The target is a short-chain dehydrogenase/reductase (SDR) from a Synergistaceae bacterium.

Target sequence: MLYVVFKGGENAVSYCAAKGGVWNLTRAMAIDHGAQNIRVNCVCPGDIDTPLLRSECAQLGLDEKKFLAKCADGPLNRIGTPIDVAKAVFFYASDMSMWVTGSNLVVDGGGLA

Starting binder: DSDDDDIEVEKISEKLYIIKLSDGSVLPLLTKDEEIVKETVKLMKENYDLLKKSHKTIVIIPQ

In silico complex, binder last:
């Protein structure tokens, strides 16, 4: 739970379930906290090969090998890995992005295109 | 690969991790994906010199 924007604690609005809601939340938090020199950005991963993804595949009753093969079928011809996402997070955490706030970065190897 | 920088991570909830840097700054990561958090911490430890700024940032990772 991130309390910086919401203060309430009892309201888990940081969970804004809809993807569009997270993007709006990101921008609102960036606006609310810019004067405090706090940057707020969103990294939107595609399919990343993790235990979480495989658990979701199992919950949907899908064949794991075929599912992962489909995840690798994007323009960059491989499934994403946690390091692919971590590099985007690192960019936002570093001085390379000091003028970047309220932004959304899709990290999916082109899969959503 | 090896570093001596003191970067700590704390899981606050199912969807929130706090990465605390040695200079006292924090990076909240709003995500359920523990593997992304682990790789982020590893990358930050390996490249700590590139993070030598005391500024605050929040990164949201939906899903």
């Amino acid at each position: 739970m991130l309390y910086v924007v919401f203060k309430g604690g009892e309201n888990a609005v940081s969970y804004c379930a809809a993807k569009g809601g997270v993007w709006n939340l990101t921008r609102a938090m960036a606006i609310d906290h810019g004067a405090q020199n706090i940057r707020v950005n969103c990294v939107c991963p595609g399919d990343i090969d993790t235990p979480l993804l495989r658990s979701e595949c199992a919950q949907l009753g899908l064949d794991e090998k075929k599912f992962l093969a489909k995840c690798a079928d994007g323009p960059l011809n491989r499934i994403g890995t946690p390091i692919d996402v971590a590099k985007a997070v690192f960019f936002y955490a570093s001085d390379m992005s000091m003028w970047v706030t309220g932004s959304n970065l899709v990290v999916d190897g082109g899969g959503l295109a | 690969d090896s570093d001596d920088d003191d970067i700590e991570v704390e899981k606050i909830s199912e969807k929130l991790y706090i990465i605390k840097l040695s200079d006292g700054s924090v990076l909240p990561l709003l995500t359920k994906d523990e593997e992304i958090v682990k790789e982020t911490v590893k990358l930050m430890k390996e490249n700590y010199d590139l993070l030598k700024k005391s500024h605050k940032t929040i990164v949201i990772i939906p899903q």

All structures and outcomes here were computed, and none was tested experimentally.

## Variant 1

K15F/I36E/L43Y/L51F changed the binder's non-contacting Lys15, plus Ile36 (on the target's Pro82 and Val85), Leu43 (on its Lys87 and Phe90) and Leu51 (on its Phe90, Ala93 and Ser94). The set was predicted to be very harmful, and the starting design remained the incumbent. No reliable pose emerged. Adding a charge and larger rings against a mostly nonpolar surface may have spoiled the fit.

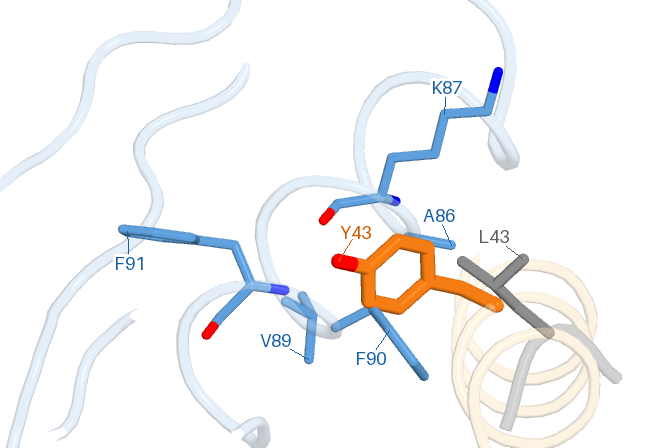
L43Y overlaid on the earlier pose near the target's Lys87 and Phe90, with the old side chain gray, the new one orange and target residues blue. The close-ups each come from a single predicted structure, whose polar contacts are dashed; some don't hold up in repeat predictions, and the text doesn't count them.

## Variant 2

K56I/T57V altered the binder's last strand. Lys56 lay against the target's Ile38 and paired backbones with its Arg39, while Thr57 hydrogen-bonded to that arginine's backbone and touched Ala93. The pair was expected to enhance affinity and became the incumbent.

Ile56 kept the lysine's contacts. Val57 gave up the hydrogen bond but added the target's Tyr92, and binder Leu50 gained a backbone bond to target Asp95. Nonpolar, beta-branched residues favor strands and probably suited these greasy neighbors.

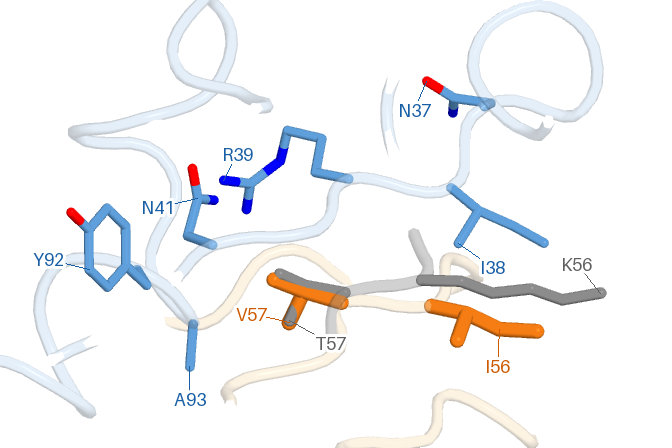
K56I/T57V beside the target's Ile38, Arg39, Tyr92 and Ala93.

## Variant 3

D5R/L50K/K52P/P62A replaced the binder's non-contacting Asp5, Leu50 (on the target's Phe90 and Asp95), Lys52 (on its Met98) and Pro62 (on its Lys19, Val22, Cys42 and Cys44). A large gain in affinity was predicted, and all four mutations entered the incumbent.

Pro52 nestled against the target's Ser94, Asp95 and Met98. Ala62, which has the amide hydrogen that proline lacks, formed a backbone bond with target Val43. Lys50 kept only the Asp95 bond, and Arg5 stayed clear of the target. A stiffer loop and longer strand pairing are plausible reasons, though neither was tested alone.

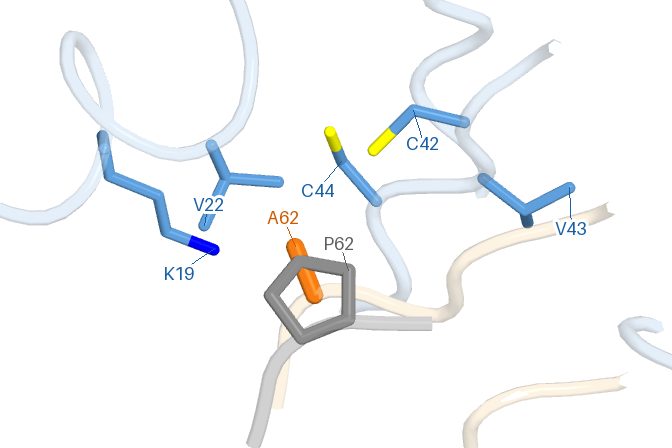
P62A near the target's Val22, Val43 and Cys44.

## Variant 4

K53P/I56K changed the binder's Lys53, which had no steady contact, and Ile56, which rested on target Ile38. This was expected to reduce affinity sharply and was discarded. Lys56 kept its backbone bond but left Ile38, and binder Leu29 came off target Val89. Either weaker strand packing or a loop strained by proline could be responsible.

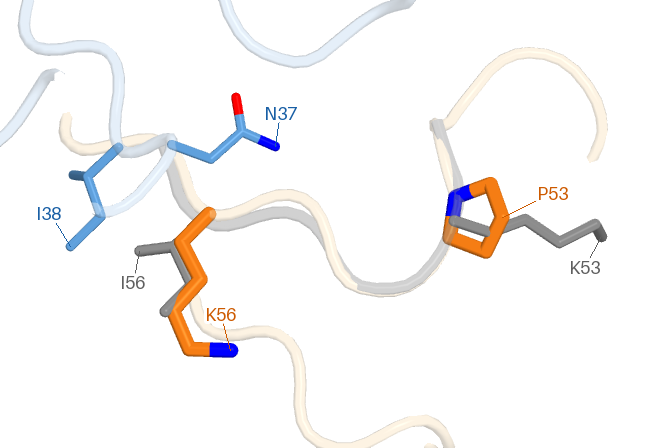
K53P/I56K with the target's Asn37 and Ile38.

## Variant 5

In K32I/K50H/H55Y/V57Q, the outgoing binder residues were Lys32 (on target Leu52), Lys50 (backbone-bonded to target Asp95), His55 (bonded to target Arg39 and touching Met98) and Val57 (on target Arg39 and Ala93). The combination was predicted to be harmful, so the incumbent stood.

Ile32 and His50 preserved the old contacts, while Tyr55 shifted to the target's Ala93. Gln57 hydrogen-bonded to the target's Arg39 and Asn41, but such bonds may not repay the cost of stripping water from a polar group.

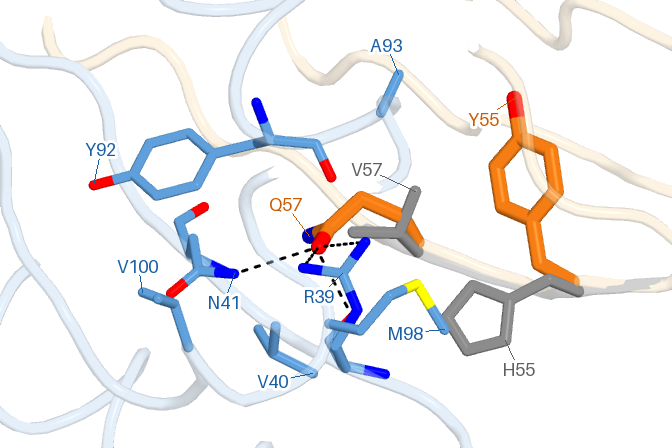
H55Y/V57Q among the target's Arg39, Asn41, Tyr92 and Ala93.

## Variant 6

L43E/M44F/L51M/V57I involved the binder's Leu43, Met44 and Leu51, all on target Phe90, and Val57, on target Arg39 and Ala93. Affinity was expected to fall steeply, and the variant was dropped.

Phe44 spread onto the target's Val89 and Ala93, Met51 lost Ala93, and Ile57 moved to Val40. The binder's side-chain bond from His55 and backbone bond from Lys50 disappeared. Crowding, or the charge of Glu43 against target Phe90, may have been costly.

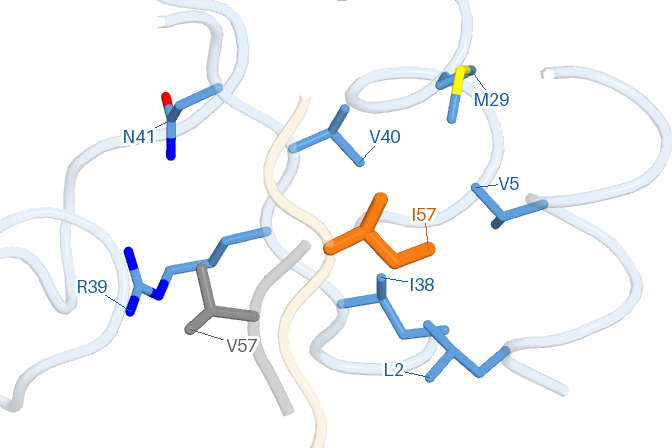
V57I near the target's Arg39 and Val40.

## Variant 7

S54G/I56K swapped the binder's non-contacting Ser54 along with Ile56, the partner of target Ile38. The prediction was that this would be very harmful, leaving the incumbent in place. Lys56 still touched Ile38 and added a backbone bond to target Asn37, although binder Val57 slipped off target Arg39. Glycine and lysine may have made the strand's beginning too flexible.

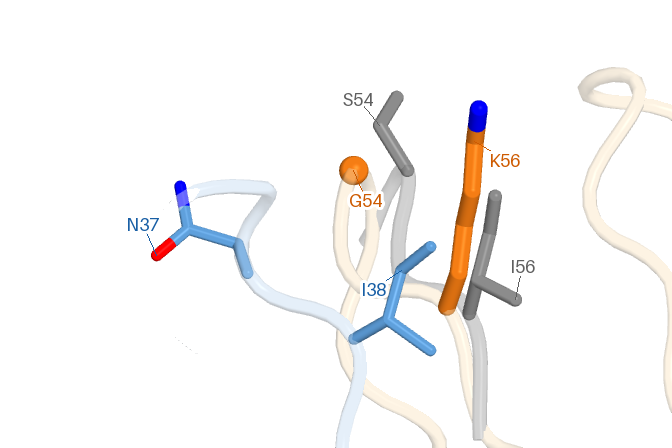
S54G/I56K with the target's Asn37 and Ile38.

## Variant 8

L16V/I56K paired the same change beside target Ile38 with one at binder Leu16, which had no lasting target contact. It was expected to reduce affinity greatly and was not kept. Val16 stayed off the target, Lys56 behaved as in variant 7, and binder Leu29 left target Val89. Poor results with three different partners implicated Lys56, though its contacts did not explain the size of the loss.

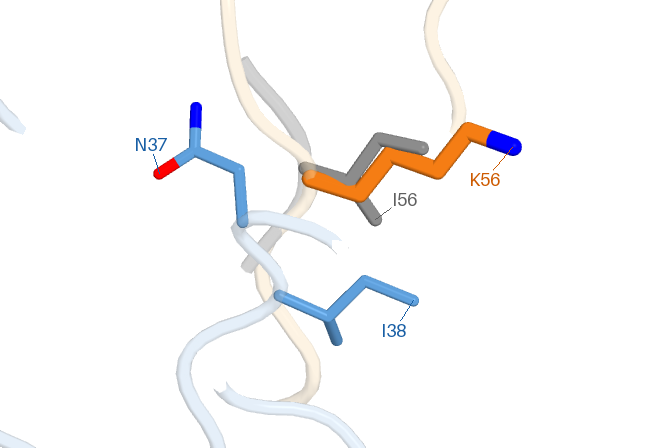
I56K beside the target's Asn37 and Ile38.

## Variant 9

K32E/P52K/H55N/V57N removed the binder's Lys32 (on target Leu52), Pro52 (on target Ser94, Asp95 and Met98), and His55 and Val57 (both on target Arg39). These mutations were predicted to be strongly harmful and were rejected. Lys52 found no stable partner, and the other three only grazed the target. The interface probably loosened at several points at once.

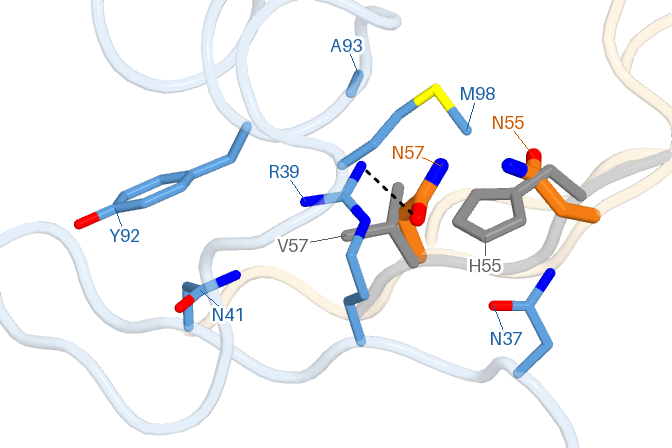
H55N/V57N near the target's Asn37, Arg39, Tyr92 and Ala93.

## Variant 10

T40I/L43D/P52Y/I61M altered the binder's Thr40, Leu43, Pro52 and Ile61, whose target partners included Val89, Phe90, Met98 and Pro45, respectively. A severe drop in affinity was expected, and the incumbent stayed. The binder could not be placed with confidence, so there were no contacts to interpret. Aspartate is a reasonable suspect, being poor for both a helix and a nonpolar patch.

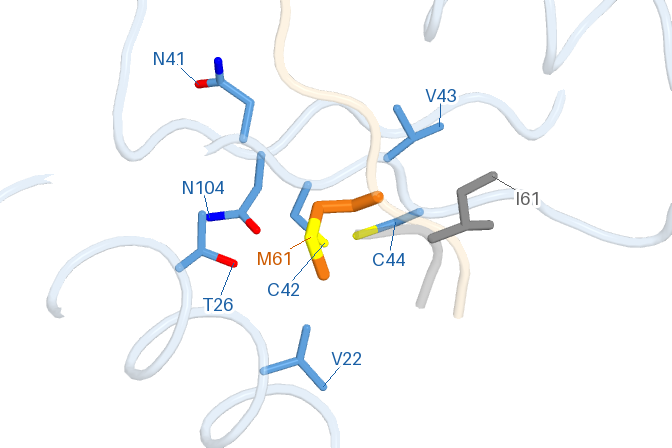
I61M overlaid on the earlier pose, near the target's Cys42, Val43 and Cys44.

## Variant 11

I56K/I60H changed binder Ile56, on target Ile38, and binder Ile60, which touched target Cys42 and paired backbones with Asn41 and Val43. Together they were predicted to be very harmful and went no further.

Both kept their contacts, and His60 also reached the target's Val22, Leu25 and Met29 and hydrogen-bonded to Thr26. Binder Leu29 again left target Val89. With Lys56 present, the histidine's own effect was unclear.

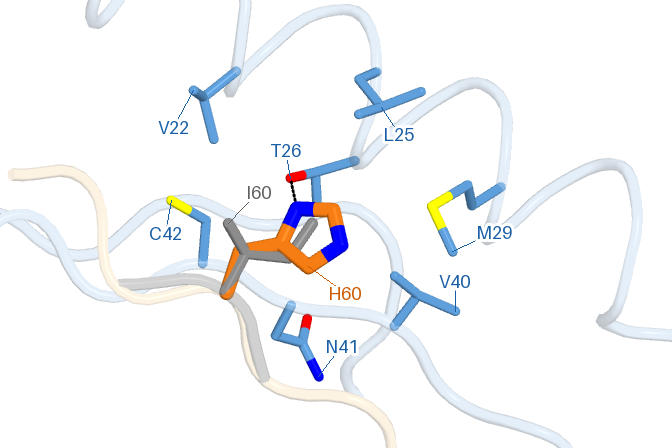
I60H among the target's Val22, Leu25, Thr26, Met29 and Cys42.

## Variant 12

E35M/I36P/I58M/A62V replaced the binder's Glu35 and Ile36 (both on target Pro82), Ile58 (on target Ile38 and Val40) and Ala62 (on target Val22 and Cys44). The set was predicted to be harmless, but with no clear gain it was not adopted.

Met58 traded the target's Ile38 for Met29, and the others kept their partners. The strand's backbone bonds survived, which may explain the tolerance. Proline is also relatively easy to accommodate near the start of a helix.

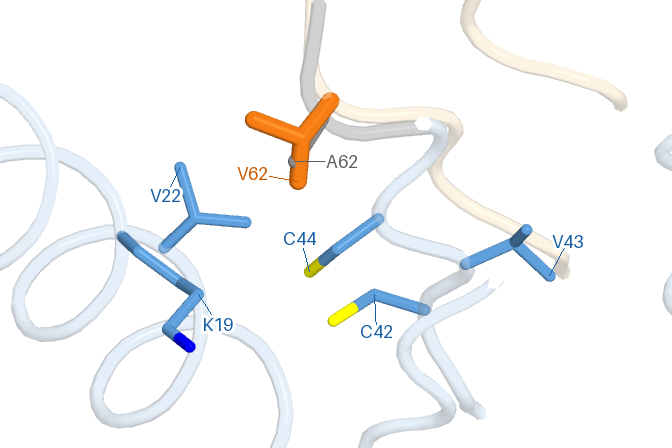
A62V near the target's Val22, Val43 and Cys44.

## Variant 13

L43F/P52Y put aromatic rings in place of binder Leu43 (on the target's Ala86, Lys87 and Phe90) and Pro52 (on its Ser94, Asp95 and Met98). Affinity was expected to be much reduced, so neither was retained.

Phe43 exchanged target Ala86 for Ile83, Tyr52 merely brushed target Asp95, and binder Glu35 and Ile36 came off target Pro82. The helix apparently shifted while the loop lost its seat.

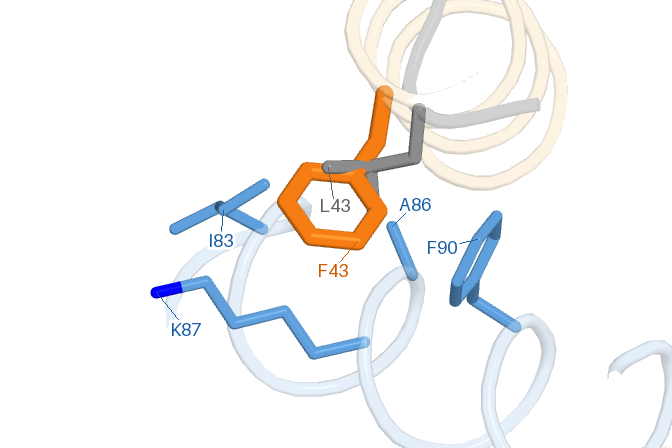
L43F beside the target's Ile83, Ala86, Lys87 and Phe90.

## Variant 14

L27W/A62V enlarged binder Leu27, which only skimmed target Val89 and Ala93, and binder Ala62, on target Val22 and Cys44. This was predicted to be highly harmful, and the incumbent held.

Val62 added target Cys42 and Trp27 settled on target Ala93, but binder Leu29 and Thr40 both lost target Val89. Since Val62 had been tolerated in variant 12, the bulky tryptophan was the likelier cause.

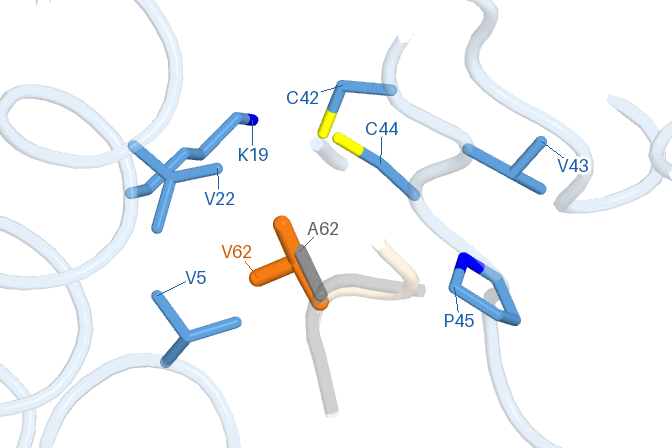
A62V with the target's Val22, Cys42, Val43 and Cys44.

## Variant 15

T40F/H55D changed binder Thr40, on target Val89, and binder His55, on target Arg39 and Met98. The pair was expected to reduce affinity substantially and was set aside.

Asp55 bonded to target Asn37 instead of Arg39. Phe40 covered the target's Val89, Phe90 and Ala93, while binder Leu29 lost Val89 and Leu51 lost Ala93. The ring may simply have displaced its neighbors.

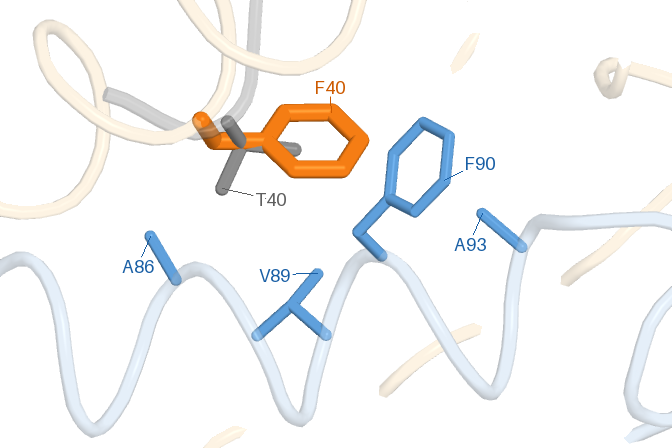
T40F near the target's Val89, Phe90 and Ala93.

## Variant 16

P28M/H55A/V57N/I60L replaced the binder's non-contacting Pro28, His55 and Val57 (both on target Arg39), and Ile60 (on target Cys42). Overall it was predicted to be harmless, with no advantage over the incumbent, which stayed.

Met28 and Ala55 made no steady contact, and Asn57 hydrogen-bonded to target Arg39. Leu60 kept its backbone bonds and moved onto the target's Val22 and Leu25, perhaps offsetting losses elsewhere. Evidently neither His55 nor Val57 was indispensable.

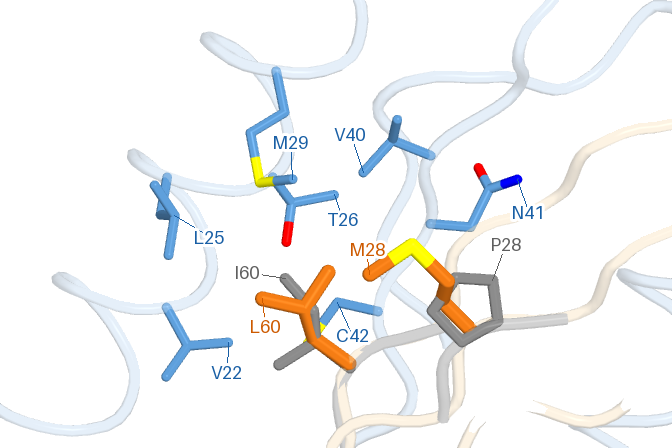
P28M/I60L with the target's Val22, Leu25 and Cys42.

## Variant 17

I56K/V57Q made two binder residues polar: Ile56, on target Ile38, and Val57, on target Arg39 and Ala93. The prediction was a large reduction in affinity, and the variant was discarded. Lys56 retained the old contacts, Gln57 left Arg39 and bonded to the backbone of Ala93, and binder Leu29 lost target Val89. Removing both beta-branched residues may have destabilized the strand.

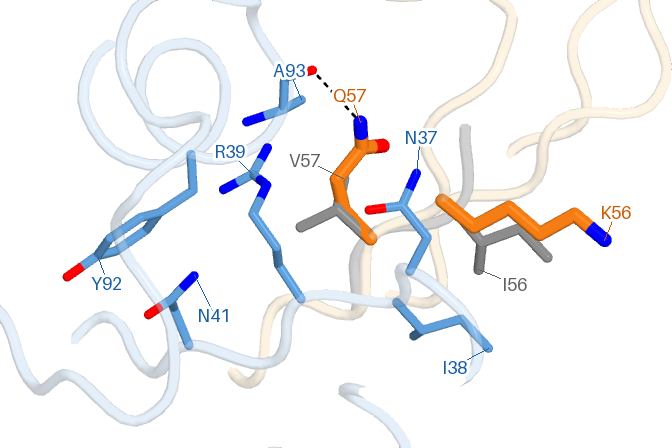
I56K/V57Q near the target's Ile38, Arg39 and Ala93.

## What the predictions favor

The best design was variant 3, carrying D5R/L50K/K52P/K56I/T57V/P62A. It had a confidently modelled interface and was expected to bind far better than the starting design.

Final binder: DSDDRDIEVEKISEKLYIIKLSDGSVLPLLTKDEEIVKETVKLMKENYDKLPKSHIVIVIIAQ

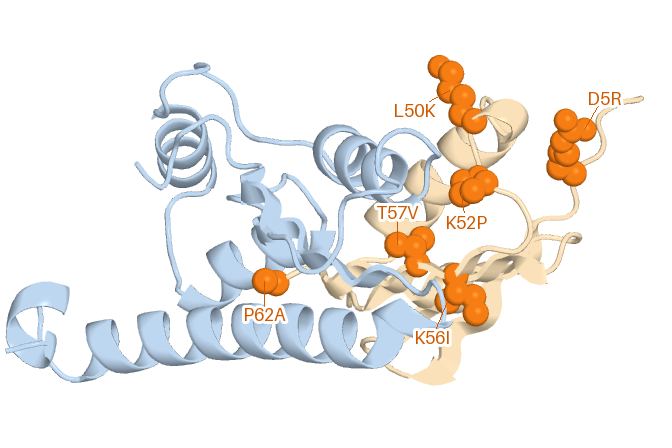
The final complex, with the target pale blue, the binder pale orange and side chains that differ from the start as orange spheres.

The predictions favored a binder strand whose residues 56, 58, 60 and 62 paired backbones with the target's Arg39, Asn41 and Val43. Isoleucine was preferred at 56, since every return to lysine fared badly, although always alongside another mutation. Valine suited 57, with asparagine tolerated in one setting. Aliphatic residues worked at 58 (isoleucine or methionine), 60 (isoleucine or leucine) and 62 (alanine or valine).

The binder's Leu29, Thr40, Leu43, Met44 and Leu51 covered the target's nonpolar patch around Val89, Phe90 and Ala93, and Pro52 sat against the target's Ser94, Asp95 and Met98. Binder positions 35, 36 and 55 appeared more forgiving.

On these predictions, the changes to avoid are new aromatic rings around that patch, acidic residues at binder position 43, replacement of Pro52, and anything that lifts binder Leu29 off target Val89. Extra contacts at a mutated position were a poor guide when its neighbors lost theirs.